Student: The target is a peptidoglycan binding-like domain-containing protein from Streptomyces: MDPDGAGTLREGATGPEVTELQQRLLRIPDVYRDGATSGSYDPTLTAAVARFQLWYGIRGDETGVYGNDTRAALESRTAPVSG

The starting antibody Fv, numbered sequentially along each chain, is: VH: QVQLPESGPRLVKPSETLSLTCSVSGESISSSRYMWTWIRQHPGKGLEWIGNIFVMGITSYSPSLKTRLTISIDTSKNQFYLRLNSATAADTAVYYCARFPMGGLEEIDDKEQRPVWGQGTTVTVSS VL: DIVMTQSPLSLPVTPGEPASISCRSSQSLLTPTGISLLDWYLQKPGQSPQLLIYLASNRFSGVPDRFSGSGSGTYFTLKISRVEAEDVGVYYCMQTLDLEFTFGQGTKVEIK

Computed backbone of the complex, before any changes:
């Protein structure tokens, strides 16, 4: 179990974990509009995370922040992105 | 108790900027999972959504107003703001600020999940 | 841009009688989880709006059980089983899909 902050992604974050988030969100219908797999957590990605939280009723994380509750919900709805 | 008093000039001249402040009391604007919202109501008319801002500065604007509209937030003052440029008589209305919960309201709580509205302030755009 | 259309816009009622208000959206308000992002508000004379029904059919805390909401997707109904004098005011449906809001035009309920 990761400590808070170790697995949390927010605007300004970069790296392969952001790319995985982007890839998973692109597989959810209509959430990540004009989305990219840039590896950069930009305002467009922030809005997409917020929309995902709204549509799927996720309340345990800060709006637009990819925390533990949002991650659990997204991963449960998407298969692993490897391959 | 959360309260959202609106403040600002009640009379605005045509072509000037309509500027309002919503002062949030009873909670921190930076610690919430809310949409901070401006809504207006023209005389004798219904409610019209103006726009939202989240604590991170994400905004959503009404398409009819977005070219003239700026909503901003100052977490250090616990306030958020409305600026509507190039005012006309058509902007005369009662203006409300409001707090809406993020996500559904399926877990009805009392204080932290409920929407909260300000009391409204009338702004008249006239020479 | 989602357009919300209410009917009727004016609804005079006799106390004790039922009332029904409809709201239609120009596009579906369903989330992928099957929840309709549609709320009902009442604005009593001289007051700020107050929440009655959220997510199409859930009565907000403290709202009398004579109020009920139904519908899904694009068509929604608010019913008052027996109108009381305190129920006068303007009723609005509001959609919250896509991090935006849109209100219907309002339905003015008044005692005739």
């Amino acid at each position: 179990m990761d400590p808070d902050g170790a697995g949390t992604l927010r605007e300004g974050a970069t790296g392969p974990e952001v790319t995985e988030l982007q890839q998973r969100l692109l597989r959810i219908p209509d959430v990540y509009r004009d989305g990219a797999t840039s590896g950069s957590y930009d305002p467009t990605l922030t809005a997409a995370v917020a929309r995902f939280q709204l549509w799927y009723g996720i309340r345990g994380d800060e709006t637009g922040v990819y925390g533990n509750d949002t991650r659990a919900a997204l991963e449960s709805r998407t298969a692993p992105v490897s391959g | 108790q959360v309260q959202l008093p609106e403040s600002g000039p009640r009379l605005v001249k045509p072509s000037e900027t309509l500027s309002l402040t919503c002062s949030v009391s009873g909670e921190s604007i930076s610690s919430s999972r809310y949409m901070w919202t401006w809504i207006r109501q023209h005389p004798g008319k219904g409610l019209e959504w103006i726009g939202n801002i989240f604590v991170m500065g994400i905004t959503s604007y009404s398409p009819s107003l977005k070219t003239r509209l700026t909503i901003s937030i100052d977490t250090s003052k616990n306030q958020f703001y409305l600026r509507l440029n190039s005012a006309t008589a058509a902007d005369t209305a009662v203006y409300y600020c409001a707090r809406f919960p993020m996500g559904g309201l399926e877990e009805i709580d009392d204080k932290e999940q409920r929407p909260v509205w300000g009391q409204g302030t009338t702004v008249t755009v006239s020479s | 841009d989602i357009v919300m259309t209410q009917s009727p816009l004016s609804l005079p009622v006799t106390p004790g009688e039922p009332a029904s208000i409809s709201c239609r959206s120009s596009q579906s308000l369903l989330t992928p989880t099957g929840i309709s992002l549609l709320d009902w508000y009442l604005q009593k004379p001289g007051q700020s709006p107050q929440l009655l029904i959220y997510l199409a059919s859930n009565r907000f805390s403290g709202v009398p059980d004579r109020f009920s909401g139904s519908g899904s997707g694009t068509y929604f109904t608010l019913k008052i089983s027996r109108v009381e004098a305190e129920d006068v005011g303007v009723y609005y449906c509001m959609q919250t899909l896509d991090l935006e809001f849109t209100f219907g035009q309002g339905t003015k309920v008044e005692i005739k």

Tutor: All the structures and binding effects we discuss are predicted by computation rather than measured in a laboratory.

Student: The first round is heavy M35F + G57S. Neither original residue keeps steady contact with the target. What happens?

Tutor: Computed binding goes up, and this design becomes the reference. Heavy S57 hydrogen-bonds to target E11, while heavy F35 makes no lasting contact. Heavy I58 also gains target P43, and heavy M56 loses target T63. The added hydroxyl may explain the gain, though the two swaps are not separated.

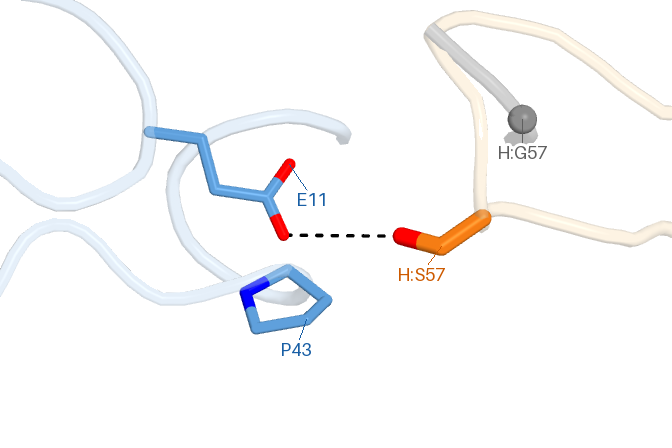
Heavy G57S near target E11 and P43, with the old side chain gray, the new one orange and target residues blue. The close-ups each come from a single predicted structure, whose polar contacts are dashed; the description keeps to bonds found in a majority of the models.

Student: What about heavy S32D + light D98G? The serine hydrogen-bonds to target T63 through backbone atoms, and the aspartate forms salt bridges with target R33 and R51.

Tutor: Predicted affinity decreases sharply, and no reliable binding arrangement emerges. Glycine cannot pair with the arginines, and the new aspartate would put negative charge near target E62. Either could be responsible.

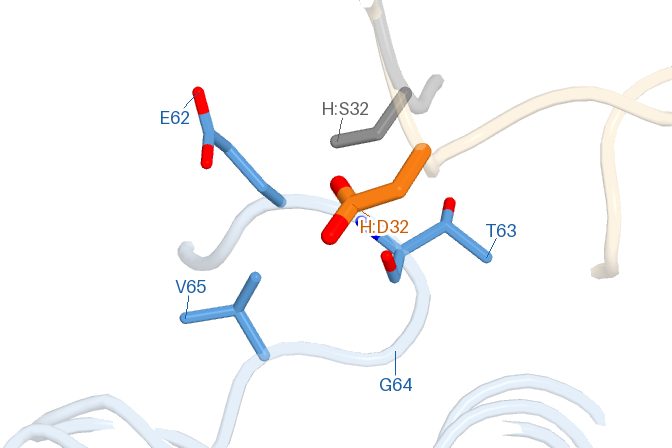
Heavy S32D laid onto the earlier design's pose, with target E62, T63, G64 and V65.

Student: Next is heavy G103K + light T31I. The glycine grazes target L54 and R59, and the threonine rests against target W55.

Tutor: It ranks worse, and its placement is too uncertain to read contacts from. Lysine might crowd the loop or repel target R59, while isoleucine gives up a hydroxyl, but these are guesses.

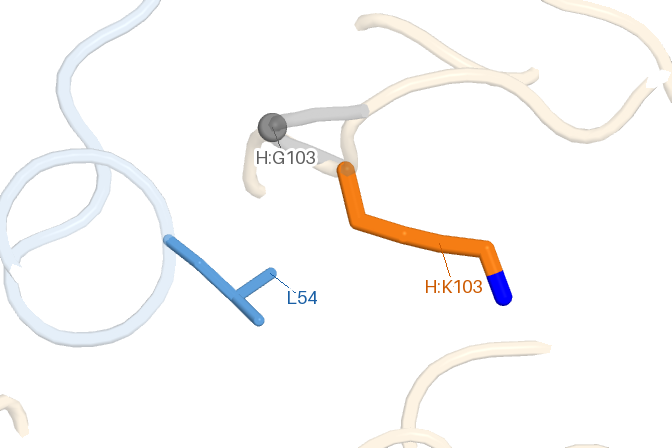
Heavy G103K laid onto the earlier design's pose, with target L54.

Student: And heavy S31N alone? That serine has no consistent target contact.

Tutor: Computed binding is essentially unchanged. Asparagine finds no steady partner either, which probably explains the indifference, although heavy M102 loses its contact with target A50. The reference keeps serine.

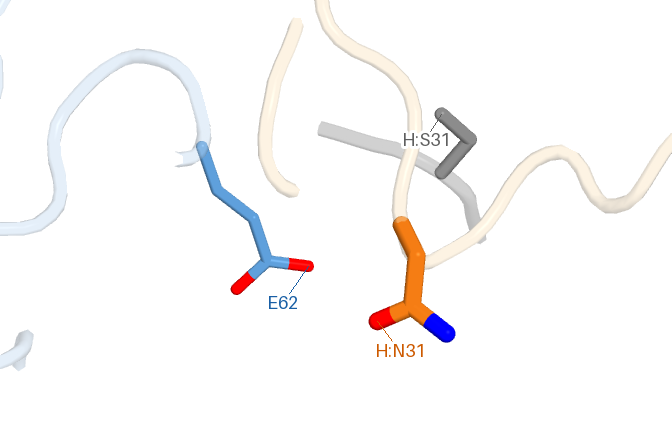
Heavy S31N with target E62.

Student: Light T96G removes a side chain from CDR-L3, where the threonine only brushes target L54. How does that fare?

Tutor: Predicted affinity increases, so glycine joins the reference. It also just brushes target L54, so the contacts don't explain the gain. Perhaps its backbone freedom helps the loop settle.

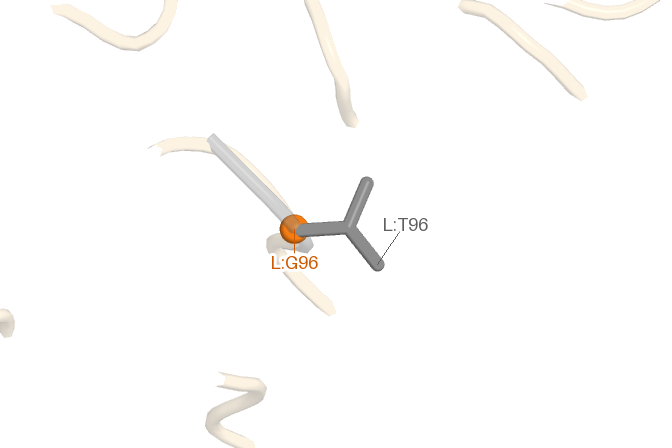
Light T96G, with no target residue close enough to be drawn.

Student: Now light L37M + L99I. Light L37 sits against target L54, and light L99 against target A47, A50 and R51.

Tutor: This pair ranks far worse. Light M37 still meets target L54, but light I99 only skims target R51 and L54. Isoleucine branches closer to the backbone than leucine and may fit this helix surface poorly, though methionine could share the blame.

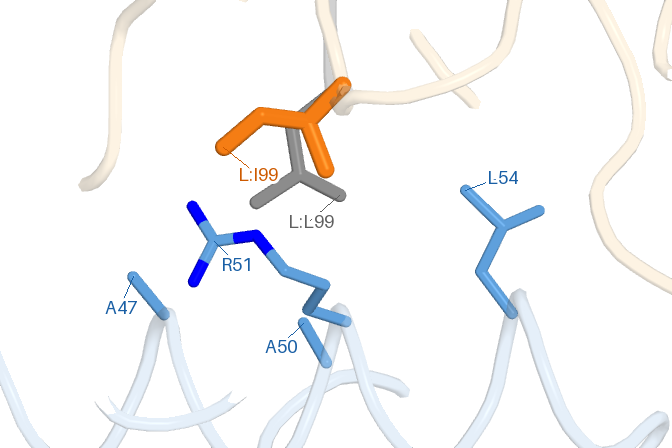
Light L99I with target A47, A50, R51 and L54.

Student: What of heavy S32L + light L37Y + light L99V? The leucines have the contacts just described, and the serine lies against target E62 and T63, hydrogen-bonding to the latter.

Tutor: Computed binding goes down steeply, and the antibody adopts a different pose. Heavy L32 retains backbone hydrogen bonds to target T63, light Y37 meets target R59, and light V99 lies against target L54 and R59. Shortening light L99 may undo its fit on the helix, but with everything rearranged, no swap can be singled out.

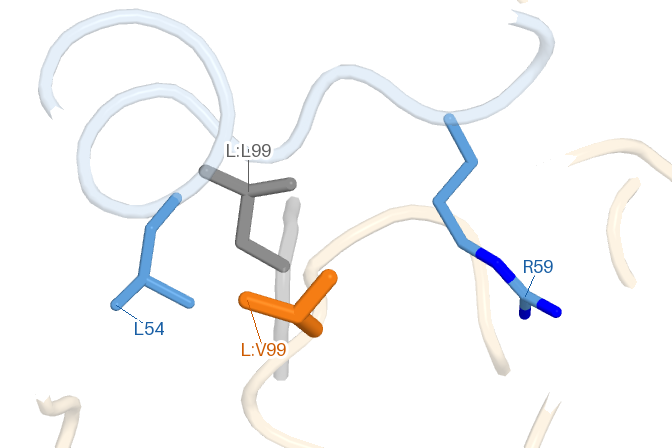
Light L99V with target L54 and R59, the old binder laid onto the new pose.

Student: Then comes light T31K by itself, replacing the threonine that leans on target W55.

Tutor: Predicted affinity decreases. Lysine still touches target W55, so the contacts alone give no explanation. A compact residue with a hydroxyl may suit this spot better than a long, charged one.

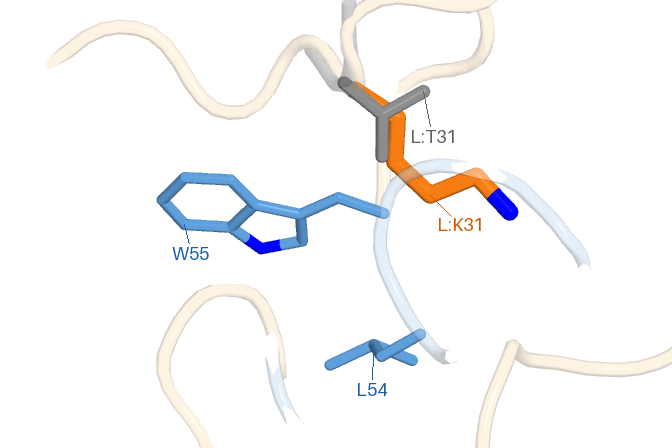
Light T31K with target L54 and W55.

Student: How about heavy I58H? The isoleucine in CDR-H2 contacts target P43 and T46.

Tutor: It ranks about level, and the reference stands. Histidine keeps those contacts and reaches target A47, while heavy S32 loses a backbone hydrogen bond to target T63. The gain and loss may cancel.

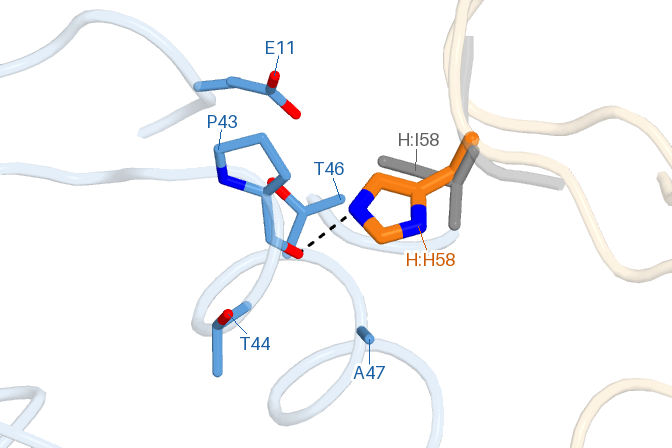
Heavy I58H with target E11, P43, T44, T46 and A47.

Student: Take heavy I58K + light D98S, replacing that same isoleucine and the aspartate paired with target R33 and R51.

Tutor: Computed binding goes down a long way, leaving no trustworthy pose. Serine cannot replace the aspartate's charge, which makes lost salt bridges a plausible cause. Lysine may also be unwelcome on the uncharged patch around target P43 and T46.

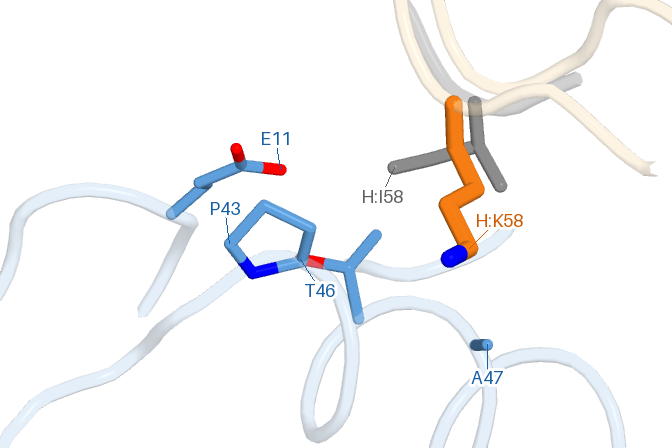
Heavy I58K with target E11, P43, T46 and A47.

Student: And heavy S32L + light D98R? Again these are the serine bonded to target T63 and the aspartate facing target R33 and R51.

Tutor: The design ranks worse, and the pose shifts. Light R98 pairs with target D30 instead, and heavy L32 lies against target A47, A50 and T63. Heavy F54 and V55 gain target A47, and heavy S57 bonds to target T44. Meanwhile heavy R33 loses its hydrogen bond to target R59, heavy V55 leaves target T63, and heavy I58 leaves target P43. Charge repulsion from the target's arginines may drive the shift, though the bulkier leucine could contribute.

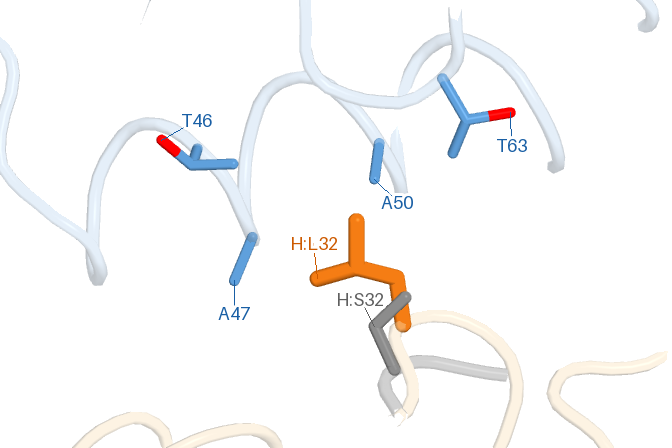
Heavy S32L with target T46, A47, A50 and T63, the old binder laid onto the new pose.

Student: Next, light L97F + L99K. Light L97 rests on target W55 and hydrogen-bonds to it through the backbone, while light L99 covers target A47, A50 and R51.

Tutor: Predicted affinity decreases greatly, and the complex has no dependable arrangement. I suspect the lysine, which would bring charge onto a partly nonpolar patch beside target R51. Phenylalanine's own effect remains unknown.

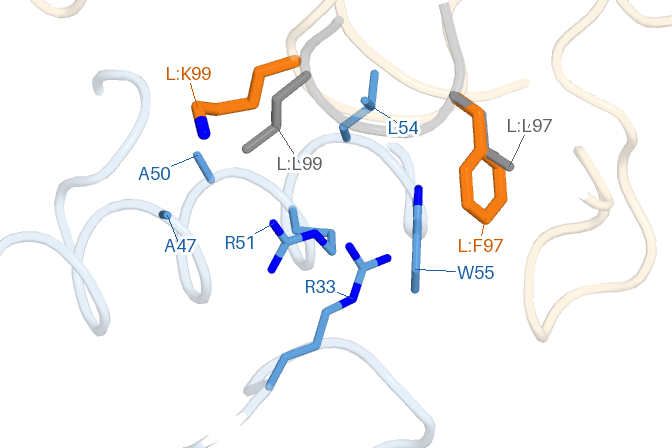
Light L99K and L97F with target R33, A47, A50, R51, L54 and W55.

Student: What about light T33I + L97Y? The threonine touches target Y56 and hydrogen-bonds to the backbone of target W55, the residue that light L97 engages.

Tutor: Computed binding goes up, and both swaps enter the reference. Light I33 stays against target Y56 without the hydrogen bond. Light Y97 preserves the backbone bond and the packing on target W55. More nonpolar surface against these aromatic rings may help, but neither swap earns the credit alone.

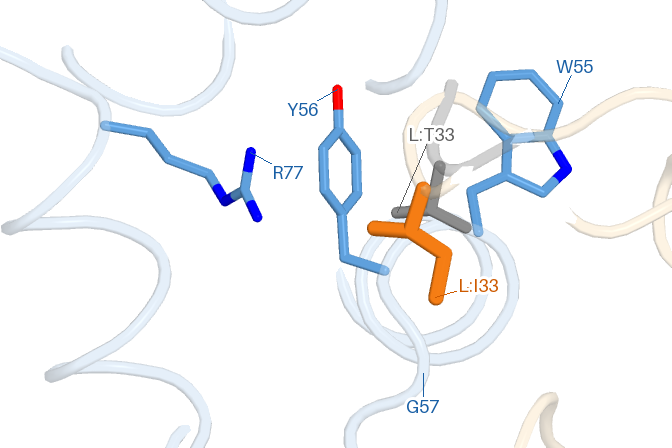
Light T33I with target W55, Y56, G57 and R77.

Student: Light Y97D then replaces that tyrosine, with its packing and backbone bond to target W55. What is the result?

Tutor: It ranks worse, so tyrosine stays. Aspartate hydrogen-bonds to target W55 but no longer packs against it. The bond from heavy S57 to target E11, which comes and goes between models, reappears. Polar contacts apparently cannot make up for uncovering the tryptophan.

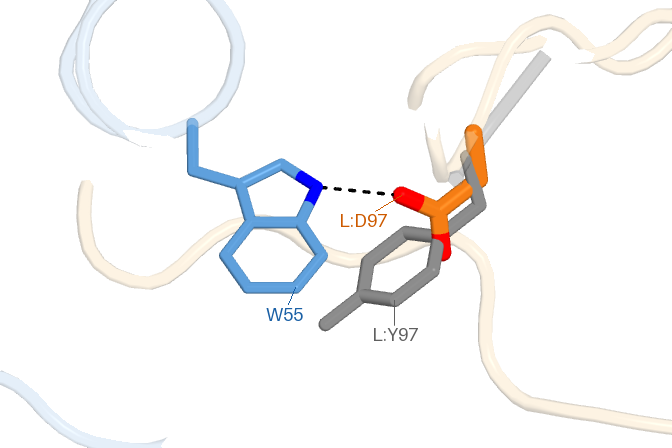
Light Y97D with target W55.

Student: Now heavy I58V + heavy M102F + light L37Y. The isoleucine contacts target P43 and T46, the methionine target A50 and T63, and the leucine target L54.

Tutor: Predicted affinity increases, and all three are kept. Heavy V58 sits on target T46 and A47, and heavy F102 spreads across target A50, Q53, L54 and T63. Light Y37 stays on target L54 and adds a hydrogen bond to its backbone. Heavy S57 bonds to target E11, and the backbone of heavy G104 to target R59. The rings plausibly fill the space around target L54, though their contributions are not isolated. Light L37Y also appeared in an earlier losing combination, so its company seems to matter.

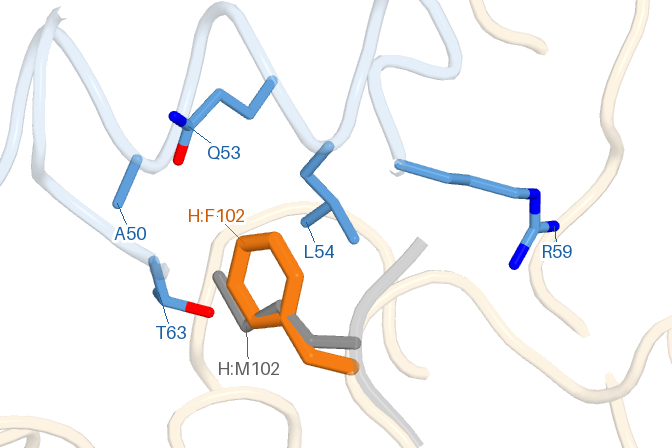
Heavy M102F with target A50, Q53, L54, R59 and T63.

Student: Which design is best overall?

Tutor: This latest reference, which ranks far better than the start and has a confidently predicted interface. It carries heavy M35F + G57S + I58V + M102F and light T33I + L37Y + T96G + L97Y. Its sequence is: VH: QVQLPESGPRLVKPSETLSLTCSVSGESISSSRYFWTWIRQHPGKGLEWIGNIFVMSVTSYSPSLKTRLTISIDTSKNQFYLRLNSATAADTAVYYCARFPFGGLEEIDDKEQRPVWGQGTTVTVSS VL: DIVMTQSPLSLPVTPGEPASISCRSSQSLLTPIGISYLDWYLQKPGQSPQLLIYLASNRFSGVPDRFSGSGSGTYFTLKISRVEAEDVGVYYCMQGYDLEFTFGQGTKVEIK

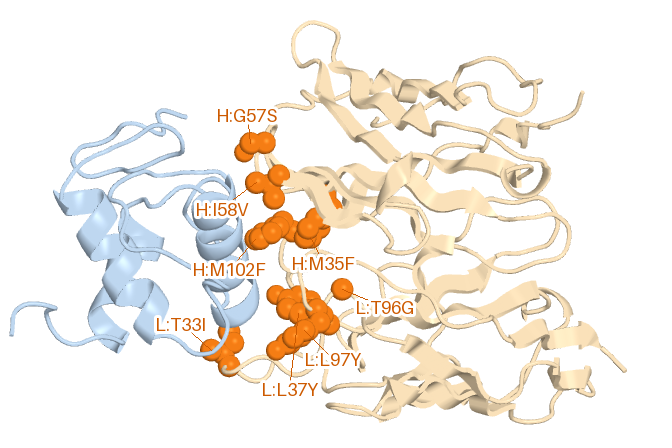
The whole final complex, with the target pale blue, the binder pale orange and side chains that differ from the start as orange spheres.

Student: So what does this target want from a binder?

Tutor: The predictions favor nonpolar and aromatic cover over the helix running from target T46 to Y56. Heavy F54, heavy F102, light Y37 and light L99 gather around target A50 and L54. Light P32, I33 and Y97 cover target W55 and Y56, with light T31 bonding to the backbone of target W55. Heavy V58 meets target T46 and A47, at a position where histidine is also tolerated.

Around that core, they favor acidic side chains facing arginines: light D98 for target R33 and R51, and heavy E106 for target R59. Small residues supply hydrogen bonds, from heavy S32 to target T63, heavy S57 to target E11, and the backbones of heavy G103 and G104 to target R59. Glycine is also preferred over threonine at light 96.

The predictions disfavor lysine at light 31 and aspartate at light 97. Every design replacing light D98, light L99 or heavy S32 also ranks worse, as does the one replacing heavy G103. Those swaps always come with others, so the case for each is less certain, but the predictions favor leaving all four in place.